User: An exposed tryptophan stands out in the strands of my target, a DUF2945 domain-containing protein from Nocardia. How do mutations affect a nanobody directed at that site?

Target: MFDKLAVGDSVAWWADSHGRGVEAHDPKAVLRSGRVVSVHHHPTEPNRVVACLVECRAPAAGVYIATIRPDQGHQPTVLTRADDH

Starting nanobody: QVQLQESGGGLVQAGGSLRLSCAASGRTSSIYAIGWFRQAPGKEREFVATVYWSSGAVVYADFVKGRFTLSRDNAKNMVYLQMNSLKPEDTAVYYCGAVTEELSEIRRSDYKYWGQGTQVTVSS

Predicted starting complex, target first:
């Protein structure tokens, strides 16, 4: 899941209005997407991803960075791998 | 200005399969994503799966667990939901909906165009 994410991957995940990870069936769920720009590992567990930064675009706000984290319940799906570009 | 028409629903026994189709017409070049939703009596419309039109990438709800496969045929403006290992709890009216705006955040309200629905009934 998180451990398979790489910089340049396009990903999607479900979140509520507060940015917490939620299930797709949640009535407040918003499907968010963007491109992974960095992957951060636990300082003493090098195979454990603790966060990814994702570059996103919004019509009004332009480009912004979202943080996705396993401990916030985010469950990203890879839309496109970096080497498929 | 996108029109959607579902087909392929019916009655099937538990463990069986059905293939639902969603035919898109009109301004199909504006399609950003097409999703499937379902609604059982007395329940809210529930997300099943969506496909991003340009990449063909698919996002599934967790309850699908590999039982359903969403695919598209760009040449025919068709989307297919292959449903396998059907259970009585899959009984619902299935709707396809379309998003016609490029959005990094897709809410249920962003699906602006809907078909009429197709009934799927799974008997035990």
């Amino acid at each position: 899941m998180f451990d398979k994410l790489a910089v340049g991957d396009s990903v999607a995940w479900w979140a509520d209005s507060h940015g917490r990870g939620v299930e797709a069936h949640d009535p407040k769920a918003v499907l968010r997407s963007g491109r992974v720009v960095s992957v951060h590992h636990h300082p003493t567990e090098p195979n454990r991803v603790v966060a990814c930064l994702v570059e996103c675009r919004a019509p009004a706000a332009g480009v912004y960075i979202a943080t996705i984290r396993p401990d916030q319940g985010h469950q990203p799906t890879v839309l496109t791998r970096a080497d498929d570009h | 200005q996108v029109q959607l028409q579902e087909s392929g629903g019916g009655l099937v026994q538990a463990g069986g399969s059905l293939r639902l189709s969603c035919a898109a017409s009109g301004r199909t070049s504006s399609i950003y994503a097409i999703g499937w939703f379902r609604q059982a009596p007395g329940k809210e419309r529930e997300f099943v799966a969506t496909v991003y039109w340009s990449s063909g990438a698919v996002v599934y709800a967790d309850f699908v667990k590999g039982r359903f496969t969403l695919s598209r045929d760009n040449a025919k403006n068709m989307v297919y939901l292959q449903m396998n290992s059907l259970k009585p709890e899959d009984t619902a009216v299935y709707y396809c909906g379309a998003v016609t705006e490029e959005l990094s955040e897709i809410r249920r309200s962003d699906y602006k165009y809907w078909g009429q629905g197709t009934q799927v009934t799974v008997s035990s």

Model: That is the target's Trp14, which the nanobody meets with Phe47 and Val59, numbered sequentially along the chain. All the structures and binding changes here are predictions, not measurements.

User: Taking the best design so far as the parent sequence each time, would you expect p.Ser55Lys to destabilise the complex?

Model: No, the complex is likely stabilised. In CDR2, Ser55 only grazes the target's Thr80, and lysine finds no lasting partner, so the contacts don't explain the gain. Lys55 joins the parent sequence.

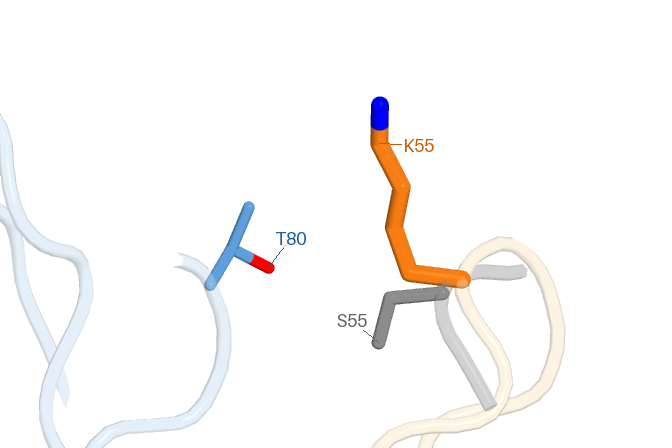
p.Ser55Lys near the target's Thr80, with the old side chain gray, the new one orange and target residues blue. Here and below, any dashes link polar atoms that lie close in one sampled model; the description keeps to bonds found in a majority of the models.

User: Does binding survive p.Glu102Pro intact?

Model: Yes, it is predicted to stay about the same. Either residue at this CDR3 position just brushes the target's Pro59, suggesting little depends on it, although the binder's Val59 gains contact with the target's Leu31. Glu102 stays.

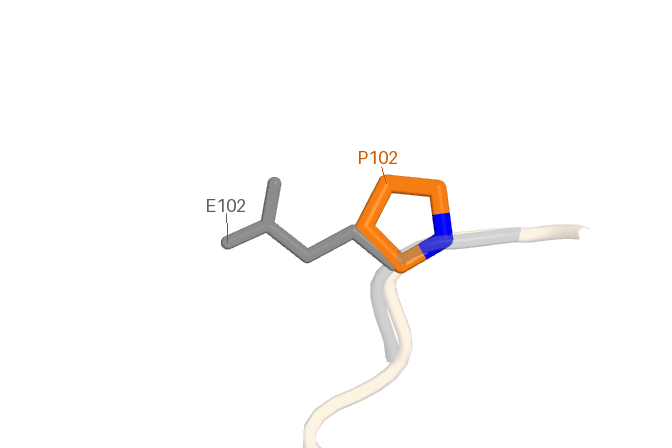
p.Glu102Pro, with no target residue close enough to draw.

User: Does p.Tyr32Asn leave binding unchanged?

Model: No, predicted binding drops sharply, and the variant cannot be placed reliably. Tyr32 in CDR1 hardly reaches the target's Ser33, so direct contact explains little. Its ring may instead support the binding loops.

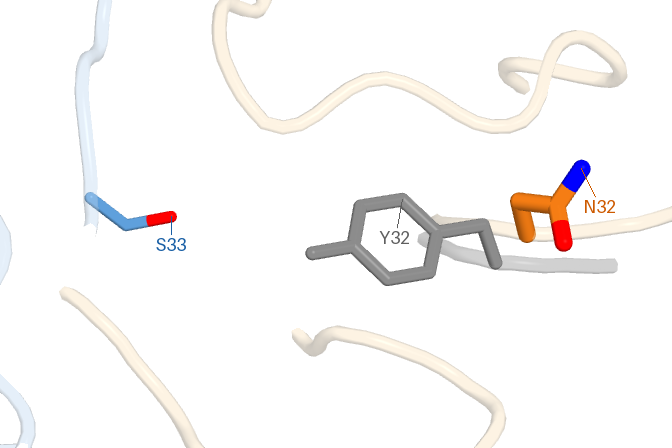
p.Tyr32Asn beside the target's Ser33.

User: Is the p.Ser104Asn variant going to bind worse?

Model: No, it is expected to bind better. In CDR3, Ser104 hydrogen-bonds to the backbone of the target's Ser33 and Arg57. Asparagine keeps backbone pairing with Ser33 and still lies against Arg57, but loses the bonds to it and the contact with Cys56. It also reaches the target's Tyr64 with a hydrogen bond, which may compensate. Asn104 is carried forward.

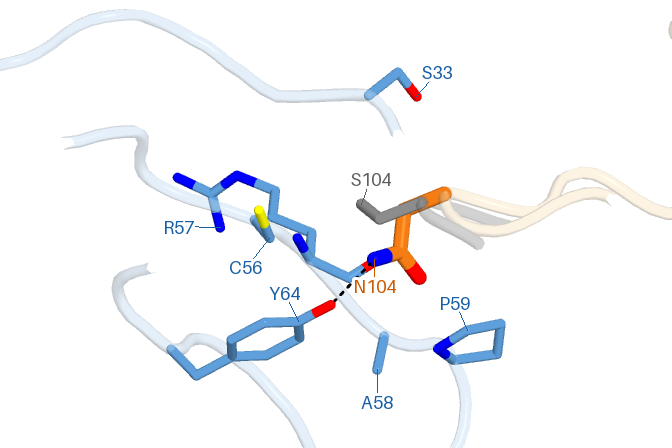
p.Ser104Asn among the target's Ser33, Cys56, Arg57 and Tyr64.

User: Can the p.Val59Gln variant out-bind the parent sequence?

Model: No, it falls far short in the prediction, with no dependable binding orientation. Val59 in CDR2 rests against the target's Trp14, and a longer, polar side chain probably suits that hydrophobic surface poorly.

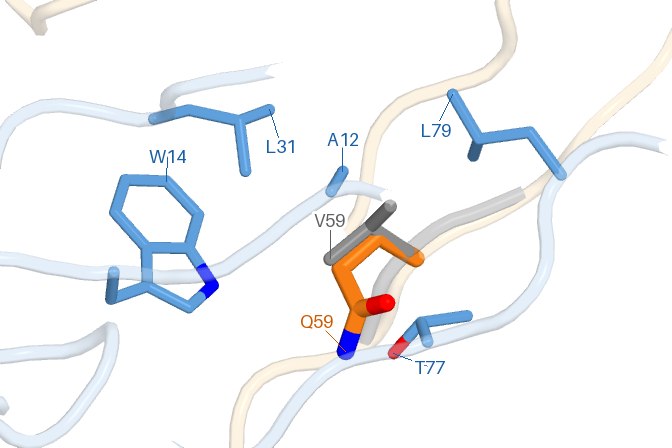
p.Val59Gln laid onto the earlier pose, near the target's Trp14 and Leu31.

User: Characterise the effect of p.Leu103His on binding.

Model: Favourable: modelled binding improves. Leu103 in CDR3 only skims the target's Ser33 and Pro59, whereas histidine settles against Pro59, plausibly because a flat ring fits well against proline. The binder's Glu46 loses contact with the target's His25. His103 is kept.

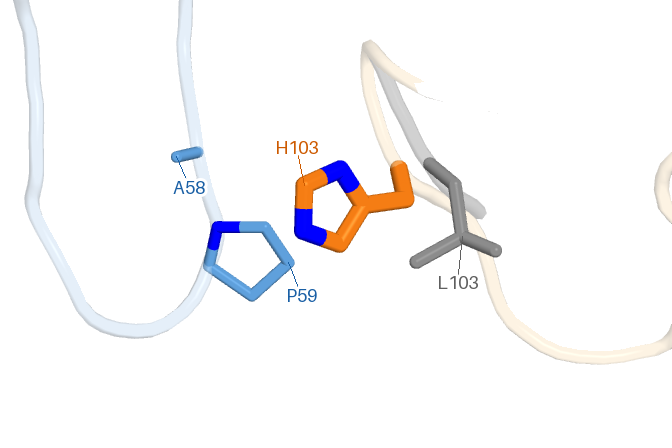
p.Leu103His beside the target's Ala58 and Pro59.

User: Would you expect p.His103Ile to destabilise the complex?

Model: Yes, it is likely destabilised severely. Isoleucine gives up most of the contact with the target's Pro59, and the return of the binder's Glu46 to the target's His25 is no rescue. With leucine also trailing histidine, shape seems to matter more than hydrophobicity.

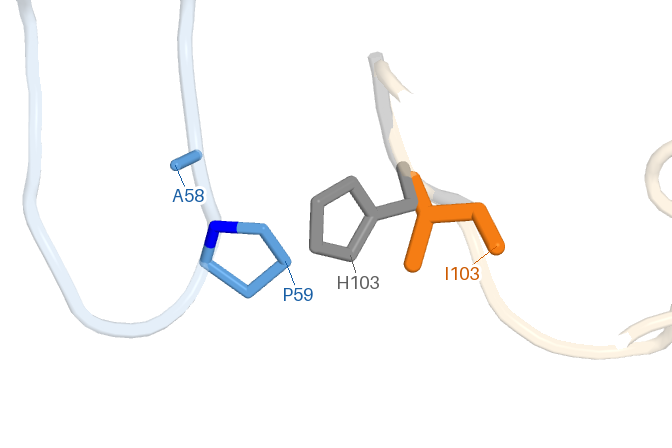
p.His103Ile beside the target's Ala58 and Pro59.

User: Does binding survive p.Ala57Gly/p.Asn104Ser intact?

Model: Yes, and it is predicted to improve. Glycine loosens CDR2's contact with the target's Leu79, while Ser104 trades the bond to Tyr64 for its original bonds to the Ser33 and Arg57 backbone. The binder's Tyr52 gains the target's Ser33, and its Phe47 loses the target's Ala24. Both mutations are carried forward, but neither can be credited alone, especially as asparagine beat serine earlier.

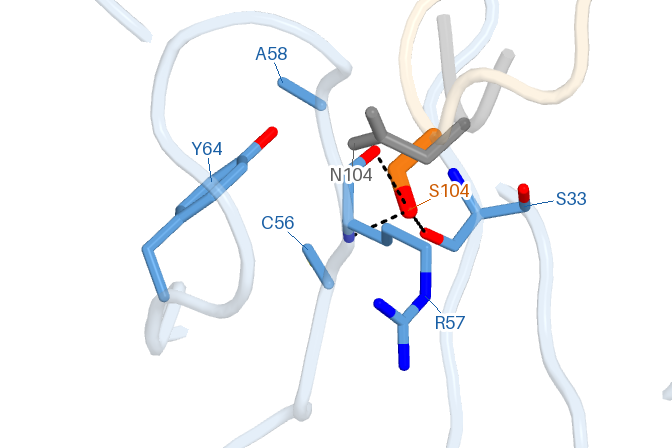
The p.Asn104Ser mutation among the target's Ser33, Cys56, Arg57 and Tyr64.

User: Does p.Val59Trp leave binding unchanged?

Model: No, computed binding falls steeply, and no trustworthy arrangement emerges. Valine fits against the target's Trp14 and Leu31, where tryptophan is probably too bulky. Taken with glutamine, this points to a need for something compact and nonpolar.

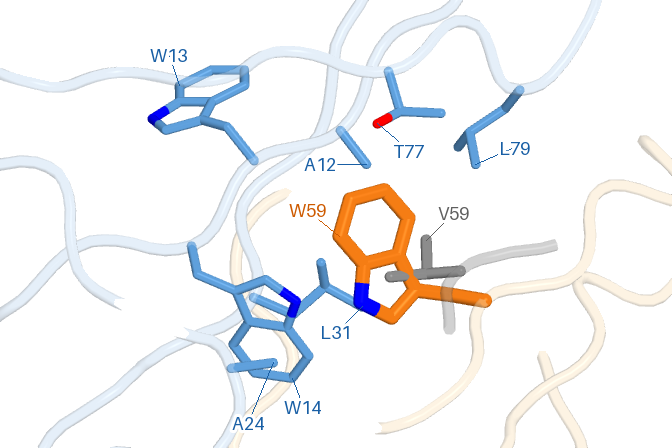
p.Val59Trp near the target's Trp14, Leu31 and Leu79.

User: Is the p.Arg108Leu variant going to bind worse?

Model: Yes, it is predicted to be worse. Arg108 in CDR3 hydrogen-bonds to the backbone of Ala24 in a target loop. Leucine's side chain cannot donate such a bond and makes no stable contact. The binder's Tyr52 also loses the target's Leu31.

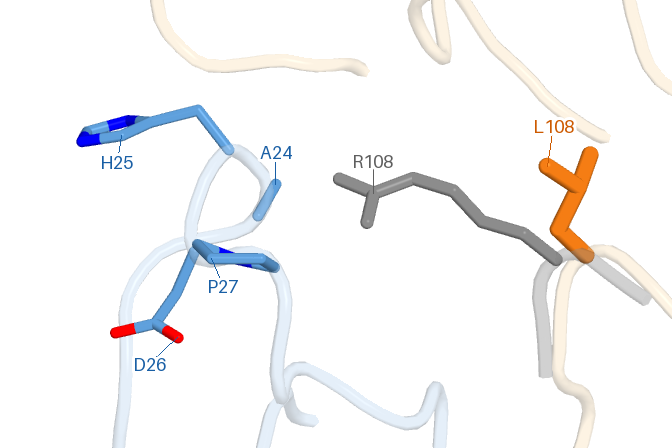
p.Arg108Leu beside the target's loop from Ala24 to Pro27.

User: Can the p.Tyr52Arg/p.His103Phe variant out-bind the parent sequence?

Model: No, it is expected to fall far short. Tyr52 in CDR2 covers the target's Leu31, Ser33 and Leu79, while arginine retains only Leu79. Phe103 keeps histidine's contacts with the target's Ala58 and Pro59 and adds Arg57. That makes the lost tyrosine the likelier cause, though the mutations aren't separated.

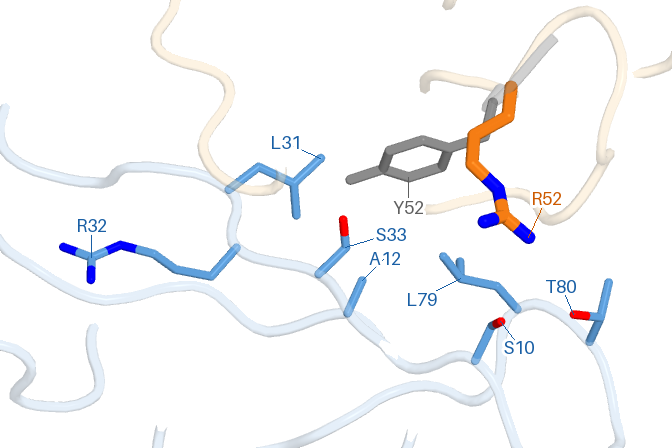
The p.Tyr52Arg mutation near the target's Leu31, Ser33 and Leu79.

User: Characterise the effect of p.Gly57Ser/p.Ser104Leu on binding.

Model: Strongly unfavourable: predicted binding suffers and the nanobody shifts. Leu104 leaves the target's Ser33 and Arg57 for Gly19, Arg20, Thr67 and Gln72. The binder's Ser57 grazes the target's His40 and Leu53 instead of Leu79, and its Tyr52 loses its usual partners. Leucine cannot replace serine's side-chain hydrogen bonds, but either mutation could contribute.

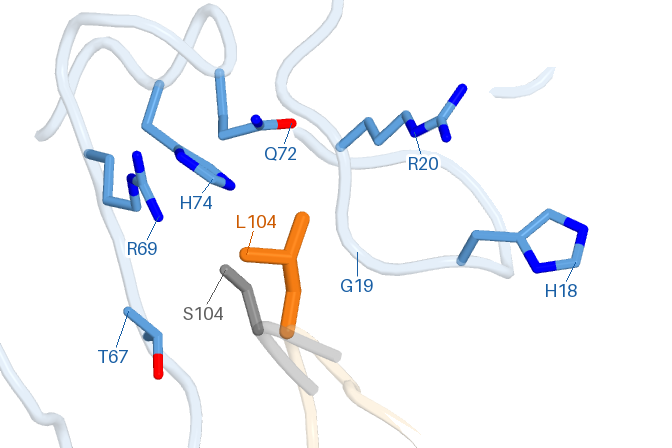
The p.Ser104Leu mutation near the target's Gly19, Arg20, Thr67 and Gln72, with the old binder laid onto the new pose.

User: Would you expect p.Ser104Asp to destabilise the complex?

Model: Yes, it is likely destabilised. Aspartate keeps backbone pairing with the target's Ser33 and Arg57 but loses serine's side-chain bonds to them. It hydrogen-bonds to the target's Tyr64, while the binder's Glu105 stops doing so. Unlike serine and asparagine, it offers no side-chain donor and puts a negative charge beside Glu105, which may explain the difference.

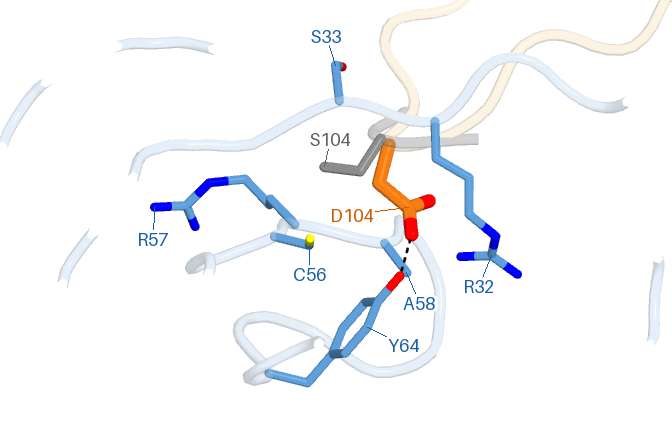
p.Ser104Asp among the target's Ser33, Arg57, Ala58 and Tyr64.

User: Does binding survive p.Glu105Tyr intact?

Model: No, it weakens in the model. Glu105 in CDR3 lies against the target's Val30 and Arg32, forming a salt bridge with Arg32 and a hydrogen bond with Tyr64. Tyrosine moves to Ala58 and Pro59, and the binder's His103 loses Ala58. The new packing apparently cannot replace those polar interactions.

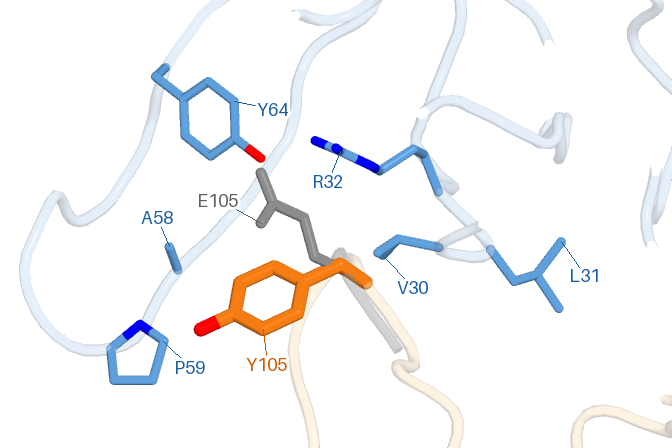
p.Glu105Tyr near the target's Arg32, Ala58, Pro59 and Tyr64.

User: Does p.Glu105Pro/p.Arg107Lys leave binding unchanged?

Model: No, predicted binding goes down greatly. Lys107 in CDR3 touches the target's Val30 as arginine does. Pro105 keeps glutamate's packing but loses its salt bridge and hydrogen bond, and the binder's Ser104 loses bonds to the target's Ser33 and Arg57. Proline may distort the loop, though its effect isn't isolated.

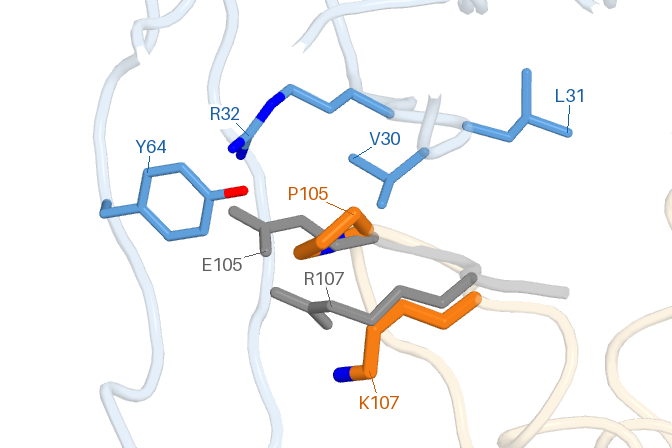
p.Glu105Pro/p.Arg107Lys near the target's Val30, Arg32 and Tyr64.

User: Is the p.Tyr52Ser variant going to bind worse?

Model: Yes, far worse by prediction. Serine holds none of tyrosine's contacts with the target's Leu31, Ser33 and Leu79. This mutation stands alone, so it shows that position 52 matters, probably because a broad ring spans that largely hydrophobic patch.

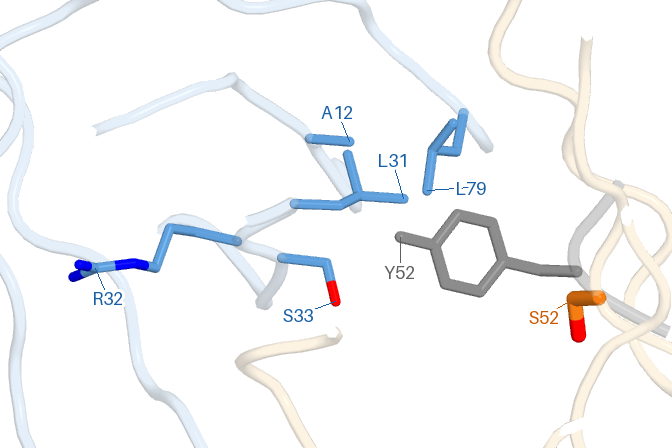
p.Tyr52Ser near the target's Leu31, Ser33 and Leu79.

User: Can the p.Tyr52Val/p.Gly57Asp variant out-bind the parent sequence?

Model: No, it is modelled as far weaker, with its placement uncertain. Valine probably lacks tyrosine's reach, and aspartate adds charge where glycine skims the target's hydrophobic Leu79. Either or both may be responsible.

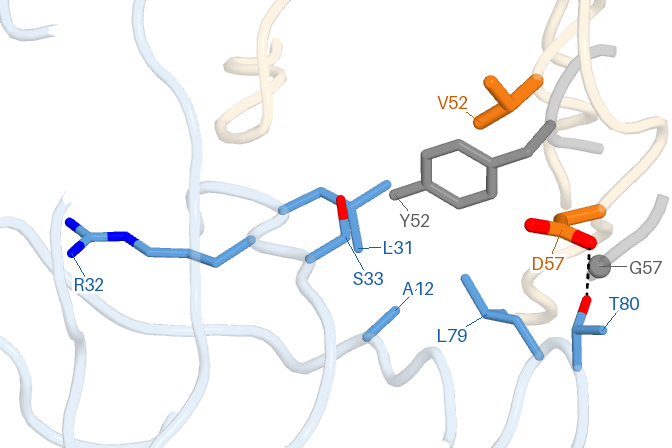
p.Tyr52Val/p.Gly57Asp near the target's Leu31, Ser33 and Leu79.

User: Characterise the effect of p.Ile106Phe on binding.

Model: Very unfavourable: computed binding drops. Both residues at this CDR3 position pair backbone to backbone with the target's Leu31, and phenylalanine even adds packing against it. The contacts don't explain the loss, though the bulkier ring might crowd the loop.

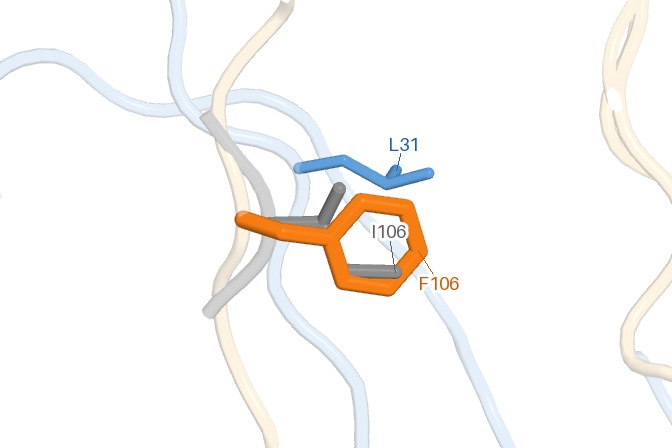
p.Ile106Phe beside the target's Leu31.

User: Which design comes out best overall?

Model: The one carrying p.Ser55Lys/p.Ala57Gly/p.Leu103His, with Ser104 restored. It is predicted to bind far better than the starting nanobody, through a confidently modelled interface.

Final nanobody: QVQLQESGGGLVQAGGSLRLSCAASGRTSSIYAIGWFRQAPGKEREFVATVYWSKGGVVYADFVKGRFTLSRDNAKNMVYLQMNSLKPEDTAVYYCGAVTEEHSEIRRSDYKYWGQGTQVTVSS

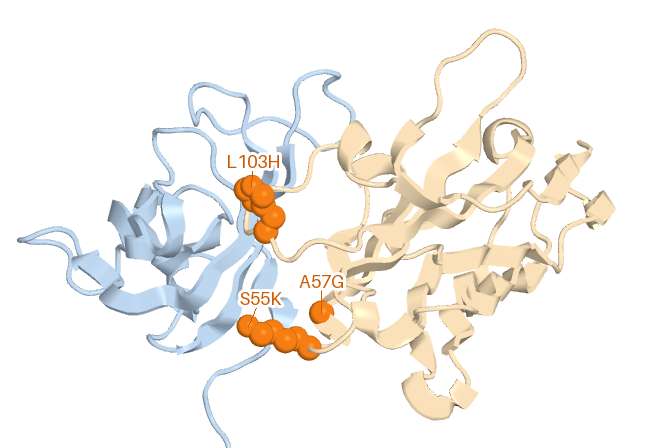
The final complex, target pale blue and binder pale orange, with side chains that differ from the start as orange spheres.

User: What does this target want from a binder?

Model: The predictions favor hydrophobic cover from CDR2: a broad ring like Tyr52 over the target's Leu31, Ser33 and Leu79, and a compact Val59 against its Trp14 and Leu31. They also favor CDR3 pairing with the target's backbone through Ser104 and Ile106. Position 104 suits a small polar donor, serine or asparagine depending on the background. Around it, His103 rests on the target's Pro59, Glu105 engages its Arg32 and Tyr64, and Arg108 bonds to its loop backbone.

Keep the binder's Tyr32, Lys55 and Gly57 too, although their direct contacts explain little and glycine's benefit is never isolated. The predictions argue against shrinking the binder's Tyr52, enlarging Val59 or Ile106, placing isoleucine at 103 or aspartate at 104, and removing the polar groups of Glu105 or Arg108.